# A minibinder against an archaeal RNA 2',3'-cyclic phosphodiesterase

Our target was the RNA 2',3'-cyclic phosphodiesterase of Archaeoglobus fulgidus: MRLFVAVDVDDSIREKVKPILKELSGVSGVKAVEPENLHITLLFLGEVGEEKLARIEERLSEVTFQPFKISFEGVGAFPNPGSPRVVWIGVKEEGELTRLANSVYEKLKKLGFRRDKDFKAHLTVGRVKRKNPEVADIVRKYSSESFGEMEVRDFRLKQSILTPKGPIYKDLRVFE

We began with this 64-residue minibinder: QEIYTEEEAVAQLSPEDQKIFEAIMERAKNMSVESLLKGLTDKEADVLFSVFDTPDEIEAFKNR

Folding the sequences together gives this model.
């Protein structure tokens, strides 16, 4: 099972992000993220045997946090706006989301899961399969745009399921 | 619906695209994901993003 731990965007954020997703999907060589797939990854677990699922859920249930606000501000690209391969929306927070991601990691680290990089909050909105100069124009157009704020009240264990039409994300469990 | 693991998704690629994917992943062992993405040709990016949606997925896969 391809597993990851994530925070979903709420409906208000999803509606505000839909216009940029539509613009990106209209660009040749660009694959926009489906609105229902919008999320902030806290930890990607990779391919995991089904026998480990119960222990993962048990460890994640030990994570505690109080609800907190995050905001979605600006559009950028990775590796850079001039040569984009991934288009993202910035996530602004005061450390609570980073602490949540670190708590998830510390619990799952005990089961042998590792990460190579410190957590950096972002919302992926598109991938560039074939370079197109319109992408840089879209990134510039939205570089200072606000997409609103939401309260983080839960996080989820999710399964990524690859299909011929692209990935489907399934919630396995919600943690509050 | 057809449901794929990462290994099964790679196996659905053409033989040529499997070689491209394997060459990308071998290259990734020796560089950051940032450097990898900077160096991709359009064909390499098309192959890579047929398997992965996010940089975090690439990070997790290259370190196996």
């Amino acid at each position: 099972m391809r597993l990851f731990v994530a925070v979903d965007v709420d409906d208000s954020i999803r509606e505000k992000v839909k216009p940029i997703l539509k613009e990106l999907s209209g660009v040749s060589g660009v694959k926009a993220v489906e609105p229902e797939n919008l999320h902030i990854t806290l930890l990607f677990l990779g391919e995991v045997g089904e026998e480990k699922l119960a222990r993962i859920e048990e460890r994640l249930s030990e994570v505690t946090f109080q609800p907190f606000k995050i905001s979605f501000e600006g559009v950028g690209a990775f590796p850079n706006p001039g040569s984009p391969r991934v288009v993202w929306i910035g996530v602004k927070e005061e450390g609570e989301l980073t602490r949540l991601a670190n708590s998830v990691y510390e619990k799952l680290k005990k089961l042998g899961f590792r990460r190579d990089k410190d957590f950096k909050a972002h919302l992926t909105v598109g991938r560039v399969k074939r370079k197109n100069p319109e992408v840089a124009d879209i990134v510039r157009k939205y570089s200072s745009e606000s997409f609103g704020e939401m309260e983080v009240r839960d996080f989820r264990l999710k399964q990524s399921i690859l299909t011929p039409k692209g990935p489907i994300y399934k919630d396995l469990r919600v943690f509050e | 619906q057809e449901i794929y693991t990462e290994e099964e998704a790679v196996a659905q690629l053409s033989p040529e695209d499997q070689k491209i994917f394997e060459a990308i992943m071998e290259r990734a062992k020796n560089m950051s994901v940032e450097s990898l993405l900077k160096g991709l040709t359009d064909k390499e990016a098309d192959v890579l993003f047929s398997v992965f949606d996010t940089p975090d997925e690439i990070e997790a896969f290259k370190n196996r």

Let's look at the site, which lay largely on the target's strands. It offered nonpolar surfaces at F44, at F78 and P79, and around I161, L162 and P167, along with many basic residues, including R2, R85, R127 and K129. Every structure and outcome here came from computation, and none from an experiment.

## The binder's loops and helices

The starting design could not be placed on the target with confidence. The first variant, S50Q with D56N, was predicted to be neutral. It lengthened a polar side chain in the binder's fourth helix and removed a charge from the fifth, but the placement stayed uncertain.

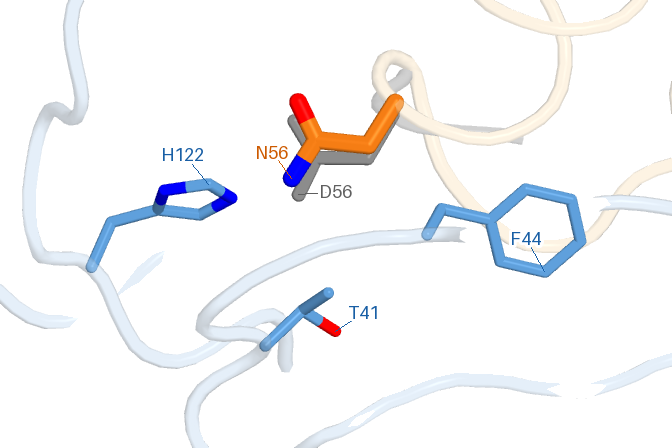
D56N near target T41, F44 and H122, with the old side chain in gray, the new one in orange and target residues in blue. Only one of the repeated predictions is pictured each time, with dashes for its possible hydrogen bonds; the description keeps to bonds found in a majority of the models.

Next came F52I with D53F, and the prediction was again neutral. Making the loop between those helices more hydrophobic gave no reliable binding mode.

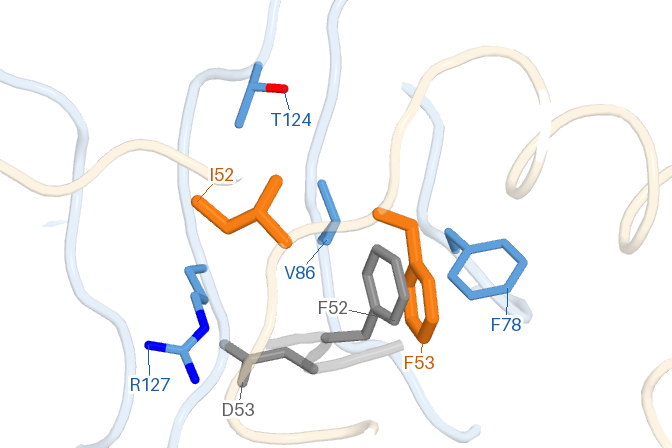
D53F and F52I near target F78, V86, T124 and R127, with the old binder laid onto the new pose.

Pairing T41Q, in another binder loop, with E57M, in the fifth helix, made no predicted difference. There were still no trustworthy contacts to interpret.

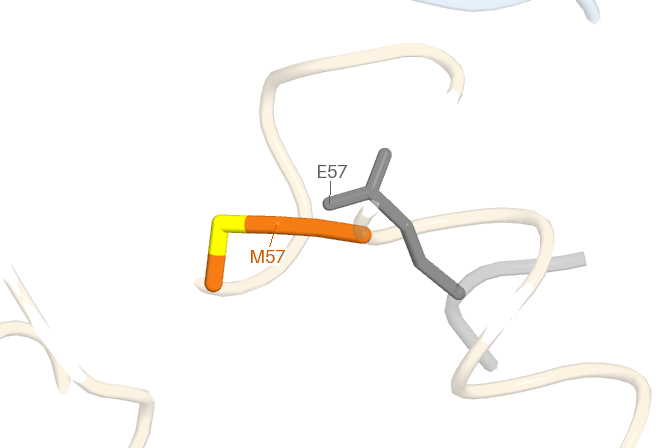
E57M, with the old binder overlaid on the new pose and no target residue close enough to draw.

E34T with D53F was also predicted to be neutral. Removing acidic side chains from the binder's third helix and a loop left the docking unresolved.

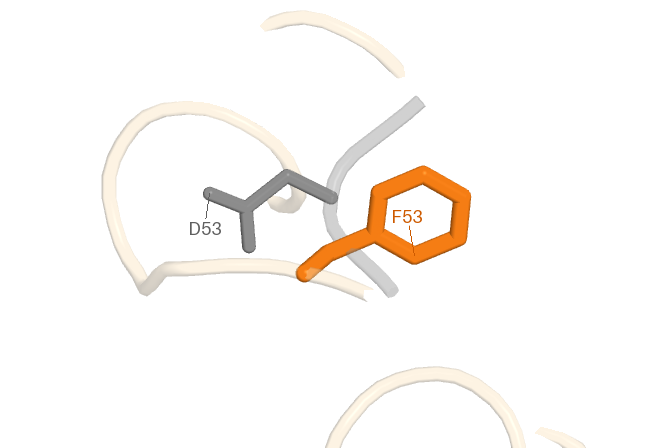
D53F, with the old binder superimposed on the new pose and no target residue in drawing range.

For Y4G with E57V, the predicted binding was as poor as before. Deleting an aromatic side chain near the binder's N terminus and making position 57 nonpolar settled nothing, so the starting sequence remained the best design so far.

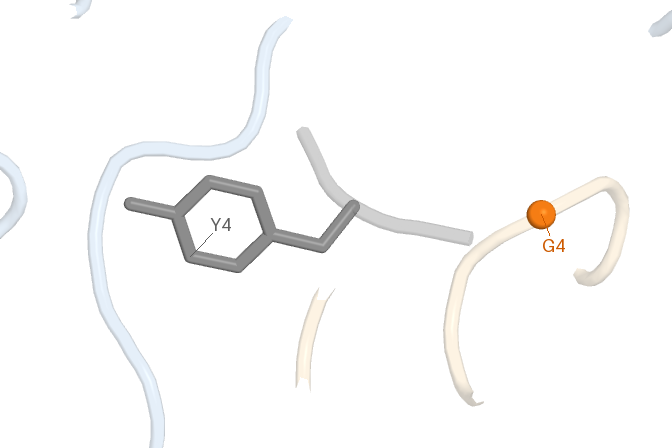
Y4G, with the old binder laid onto the new pose and no target residue near enough to show.

## The third helix and the loop at position 53

E34S with K38A, both in the binder's third helix, was predicted to be strongly beneficial. The binder now had a credible pose, with A38 resting against target P79 and S34 just grazing it. A methyl group may suit a proline ring better than a long, charged lysine does, although this pair could not separate the two effects. Both mutations were carried forward.

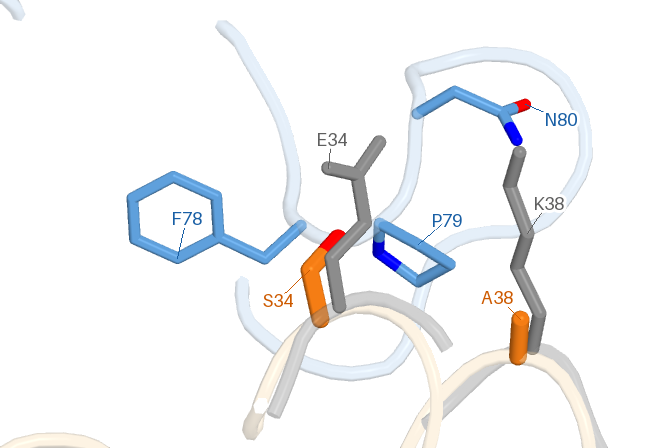
K38A and E34S beside target F78, P79 and N80.

With E7A and D53Q added, the binder was predicted to bind much more tightly. Position 7, in the first helix, had no stable target contact before or after. Binder D53 had packed against target R127 and P167, forming a salt bridge with R127 and a hydrogen bond to Y169. Q53 instead hydrogen-bonded to R127 and lay against L162 and P167.

Elsewhere, binder S34 and L37 gained packing on target F78, and L37 on P79, while the losses included a salt bridge from binder E6 to target R2. Perhaps the longer, uncharged glutamine suited this partly nonpolar spot and let the binder reseat, but E7A may have contributed. Both were kept.

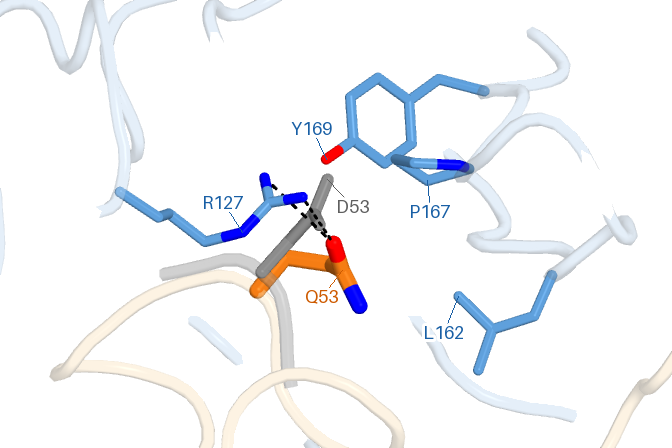
D53Q among target R127, L162, P167 and Y169.

A38K with F52Q was predicted to be severely deleterious. Binder A38 had sat on target P79, and F52 had only brushed target R2; now the complex could no longer be modelled reliably. Either the returning lysine or the lost aromatic ring could have been responsible, and the variant was dropped.

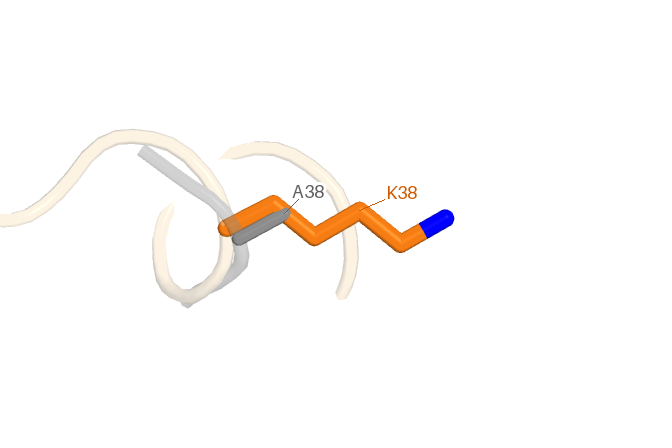
A38K, with the old binder overlaid on the new pose and no target residue close enough to draw.

The variant carrying E2I and L37E was predicted to bind far more weakly. Binder E2 had packed against target I161, whereas I2 only skimmed I161 and L162. Binder L37 had covered target F78, P79 and R85. E37 stayed with R85 and formed a salt bridge with R127, but left F78 and P79, and binder T41 and D42 lost their polar bonds to R85. The likely lesson is that a new salt bridge need not repay lost nonpolar packing, even on a basic surface. Neither mutation was retained.

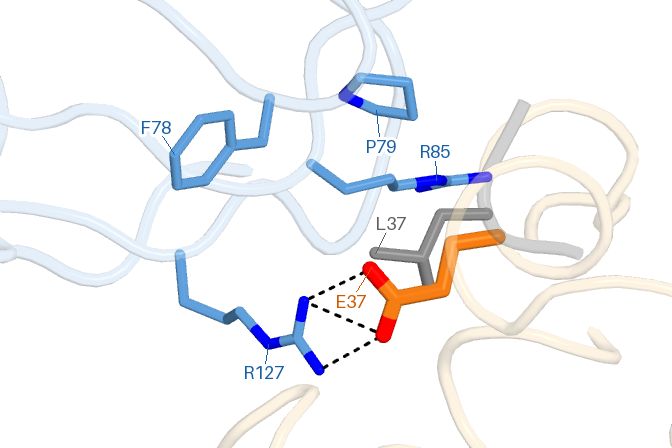
L37E with target F78, P79, R85 and R127.

## The fifth helix and target F44

A60V with F61Y was predicted to be slightly beneficial. Binder position 60 lay against target F44 before and after, and valine plausibly offered the ring more nonpolar surface. Position 61 made no lasting target contact in either form. Binder N63 also gained a hydrogen bond to target D116, while binder D42 lost its packing on target K131. This became the best design so far.

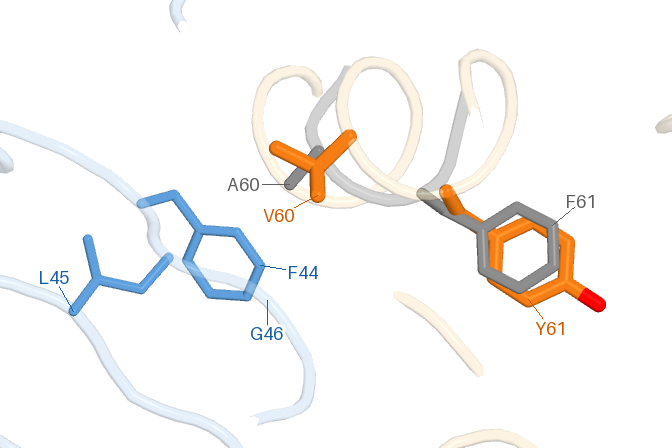
A60V and F61Y near target F44, L45 and G46.

For Q53F with V60A, the predicted effect was strongly deleterious. Binder Q53 had hydrogen-bonded to target R127 and V60 had touched target F44, but no dependable pose remained. Since earlier designs had docked with A60, suspicion fell mainly on the phenylalanine, which is bulky and cannot make that hydrogen bond. The variant was set aside.

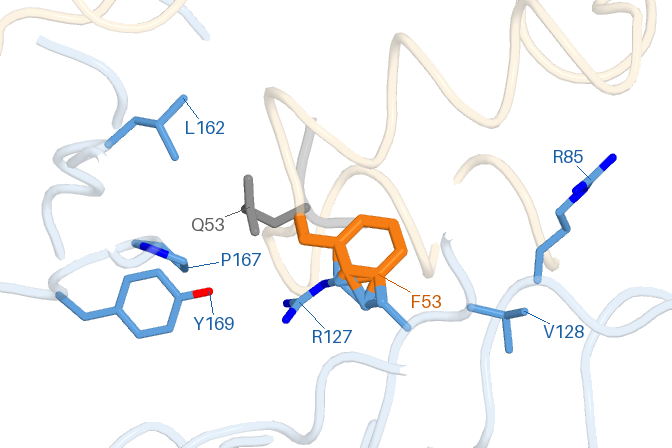
Q53F with target R85, R127, V128, L162, P167 and Y169.

## Around target P79, L162, D116 and F44

N30H with A38E was predicted to be roughly neutral. Binder position 30, in the second helix, had no steady partner on the target either way. E38 preserved the packing on target P79 and added a hydrogen bond to N80, so position 38 evidently did not have to be small or uncharged. The best design so far was unchanged.

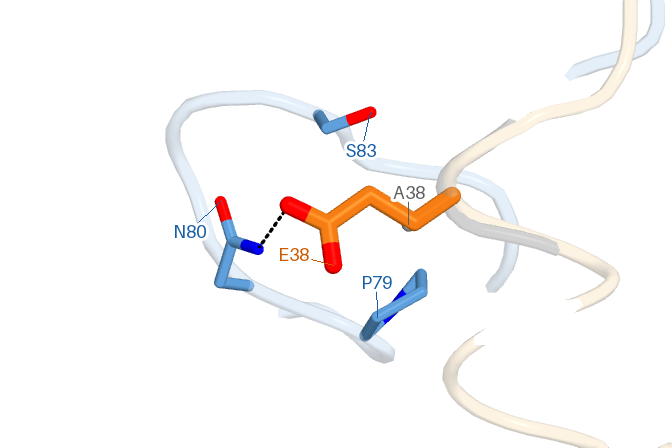
A38E beside target P79, N80 and S83.

I3Y with E57M left predicted binding about the same. Like isoleucine, binder Y3 packed on target L162 and shared a main-chain hydrogen bond with it. Binder M57 gave up the salt bridge to target R2 but stayed against F44. That bridge may have been dispensable, or new contacts, such as binder E6 with target E47, may have compensated. Neither mutation was adopted.

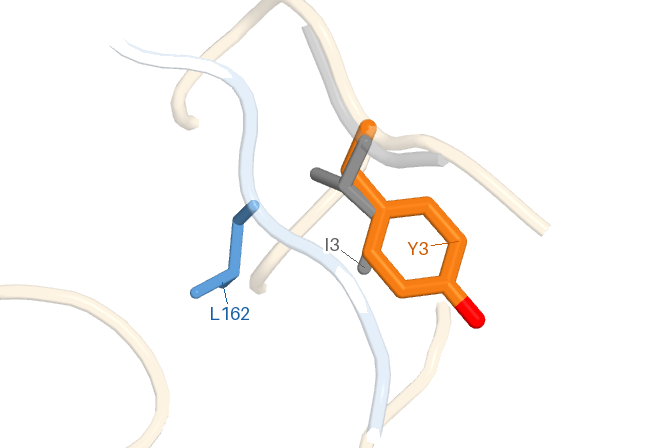
I3Y next to target L162.

With I3V and N63R, the binder was predicted to bind more weakly. V3 held the main-chain bond to target L162, but both it and binder Q53 ceased packing there. Binder R63 replaced the hydrogen bond to target D116 with a salt bridge and also reached R114. Those additions may have been worth less than the lost cover on L162, and the variant was discarded.

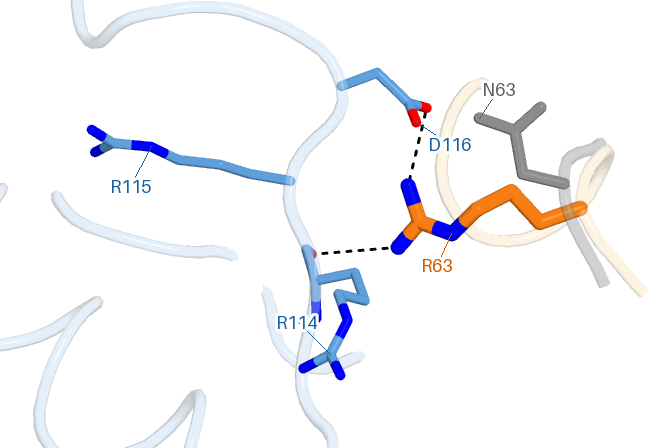
N63R with target R114, R115 and D116.

A38K with V60A was predicted to be deleterious. Binder K38 still met target P79, and A60 still met target F44, so the direct contacts did not explain the decline. Binder L37 did lose its packing on target R85. Lysine may be unwelcome near so basic a surface, and alanine may cover F44 less well. These mutations were not kept.

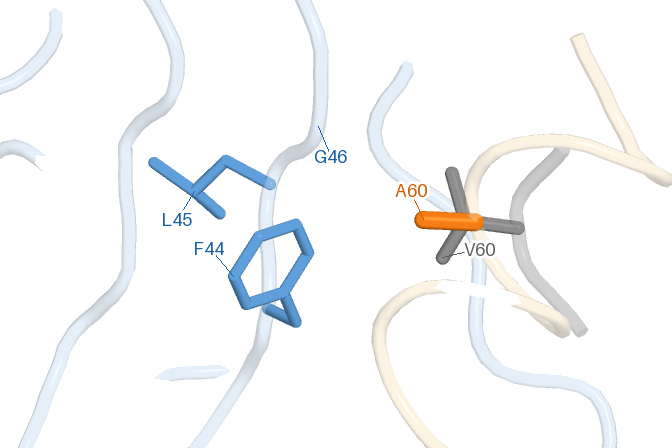
V60A near target F44, L45 and G46.

## What this target wants from a binder

The overall best design carried E7A, E34S, K38A, D53Q, A60V and F61Y. It had a confidently modelled interface and was predicted to bind far more tightly than the start.

Here is its sequence: QEIYTEAEAVAQLSPEDQKIFEAIMERAKNMSVSSLLAGLTDKEADVLFSVFQTPDEIEVYKNR

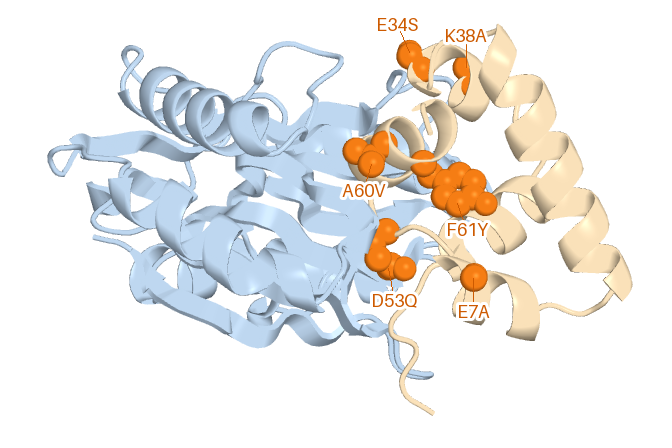
The whole final complex, with the target in pale blue, the binder in pale orange and side chains that differ from the start as orange spheres.

So what should you take away? The predictions favored covering the target's nonpolar patches. At target F78 and P79, that meant binder L37, accompanied by S34 and A38, with glutamate tolerated at 38. At target L162, it meant a main-chain hydrogen bond and a sizeable side chain, isoleucine or tyrosine, at binder position 3. At target F44, they leaned modestly toward valine at binder position 60.

Among the basic residues, the favored design placed binder Q53 at target R127. Binder D42 formed a salt bridge with target R85, and binder F49 lay across R85 and R127 through K129, though neither binder position was varied.

The predictions argued against variants with binder K38, E37, F53 or V3, and against trading packing for extra salt bridges. Because every mutation came with a partner, each of these single-position preferences remains an inference.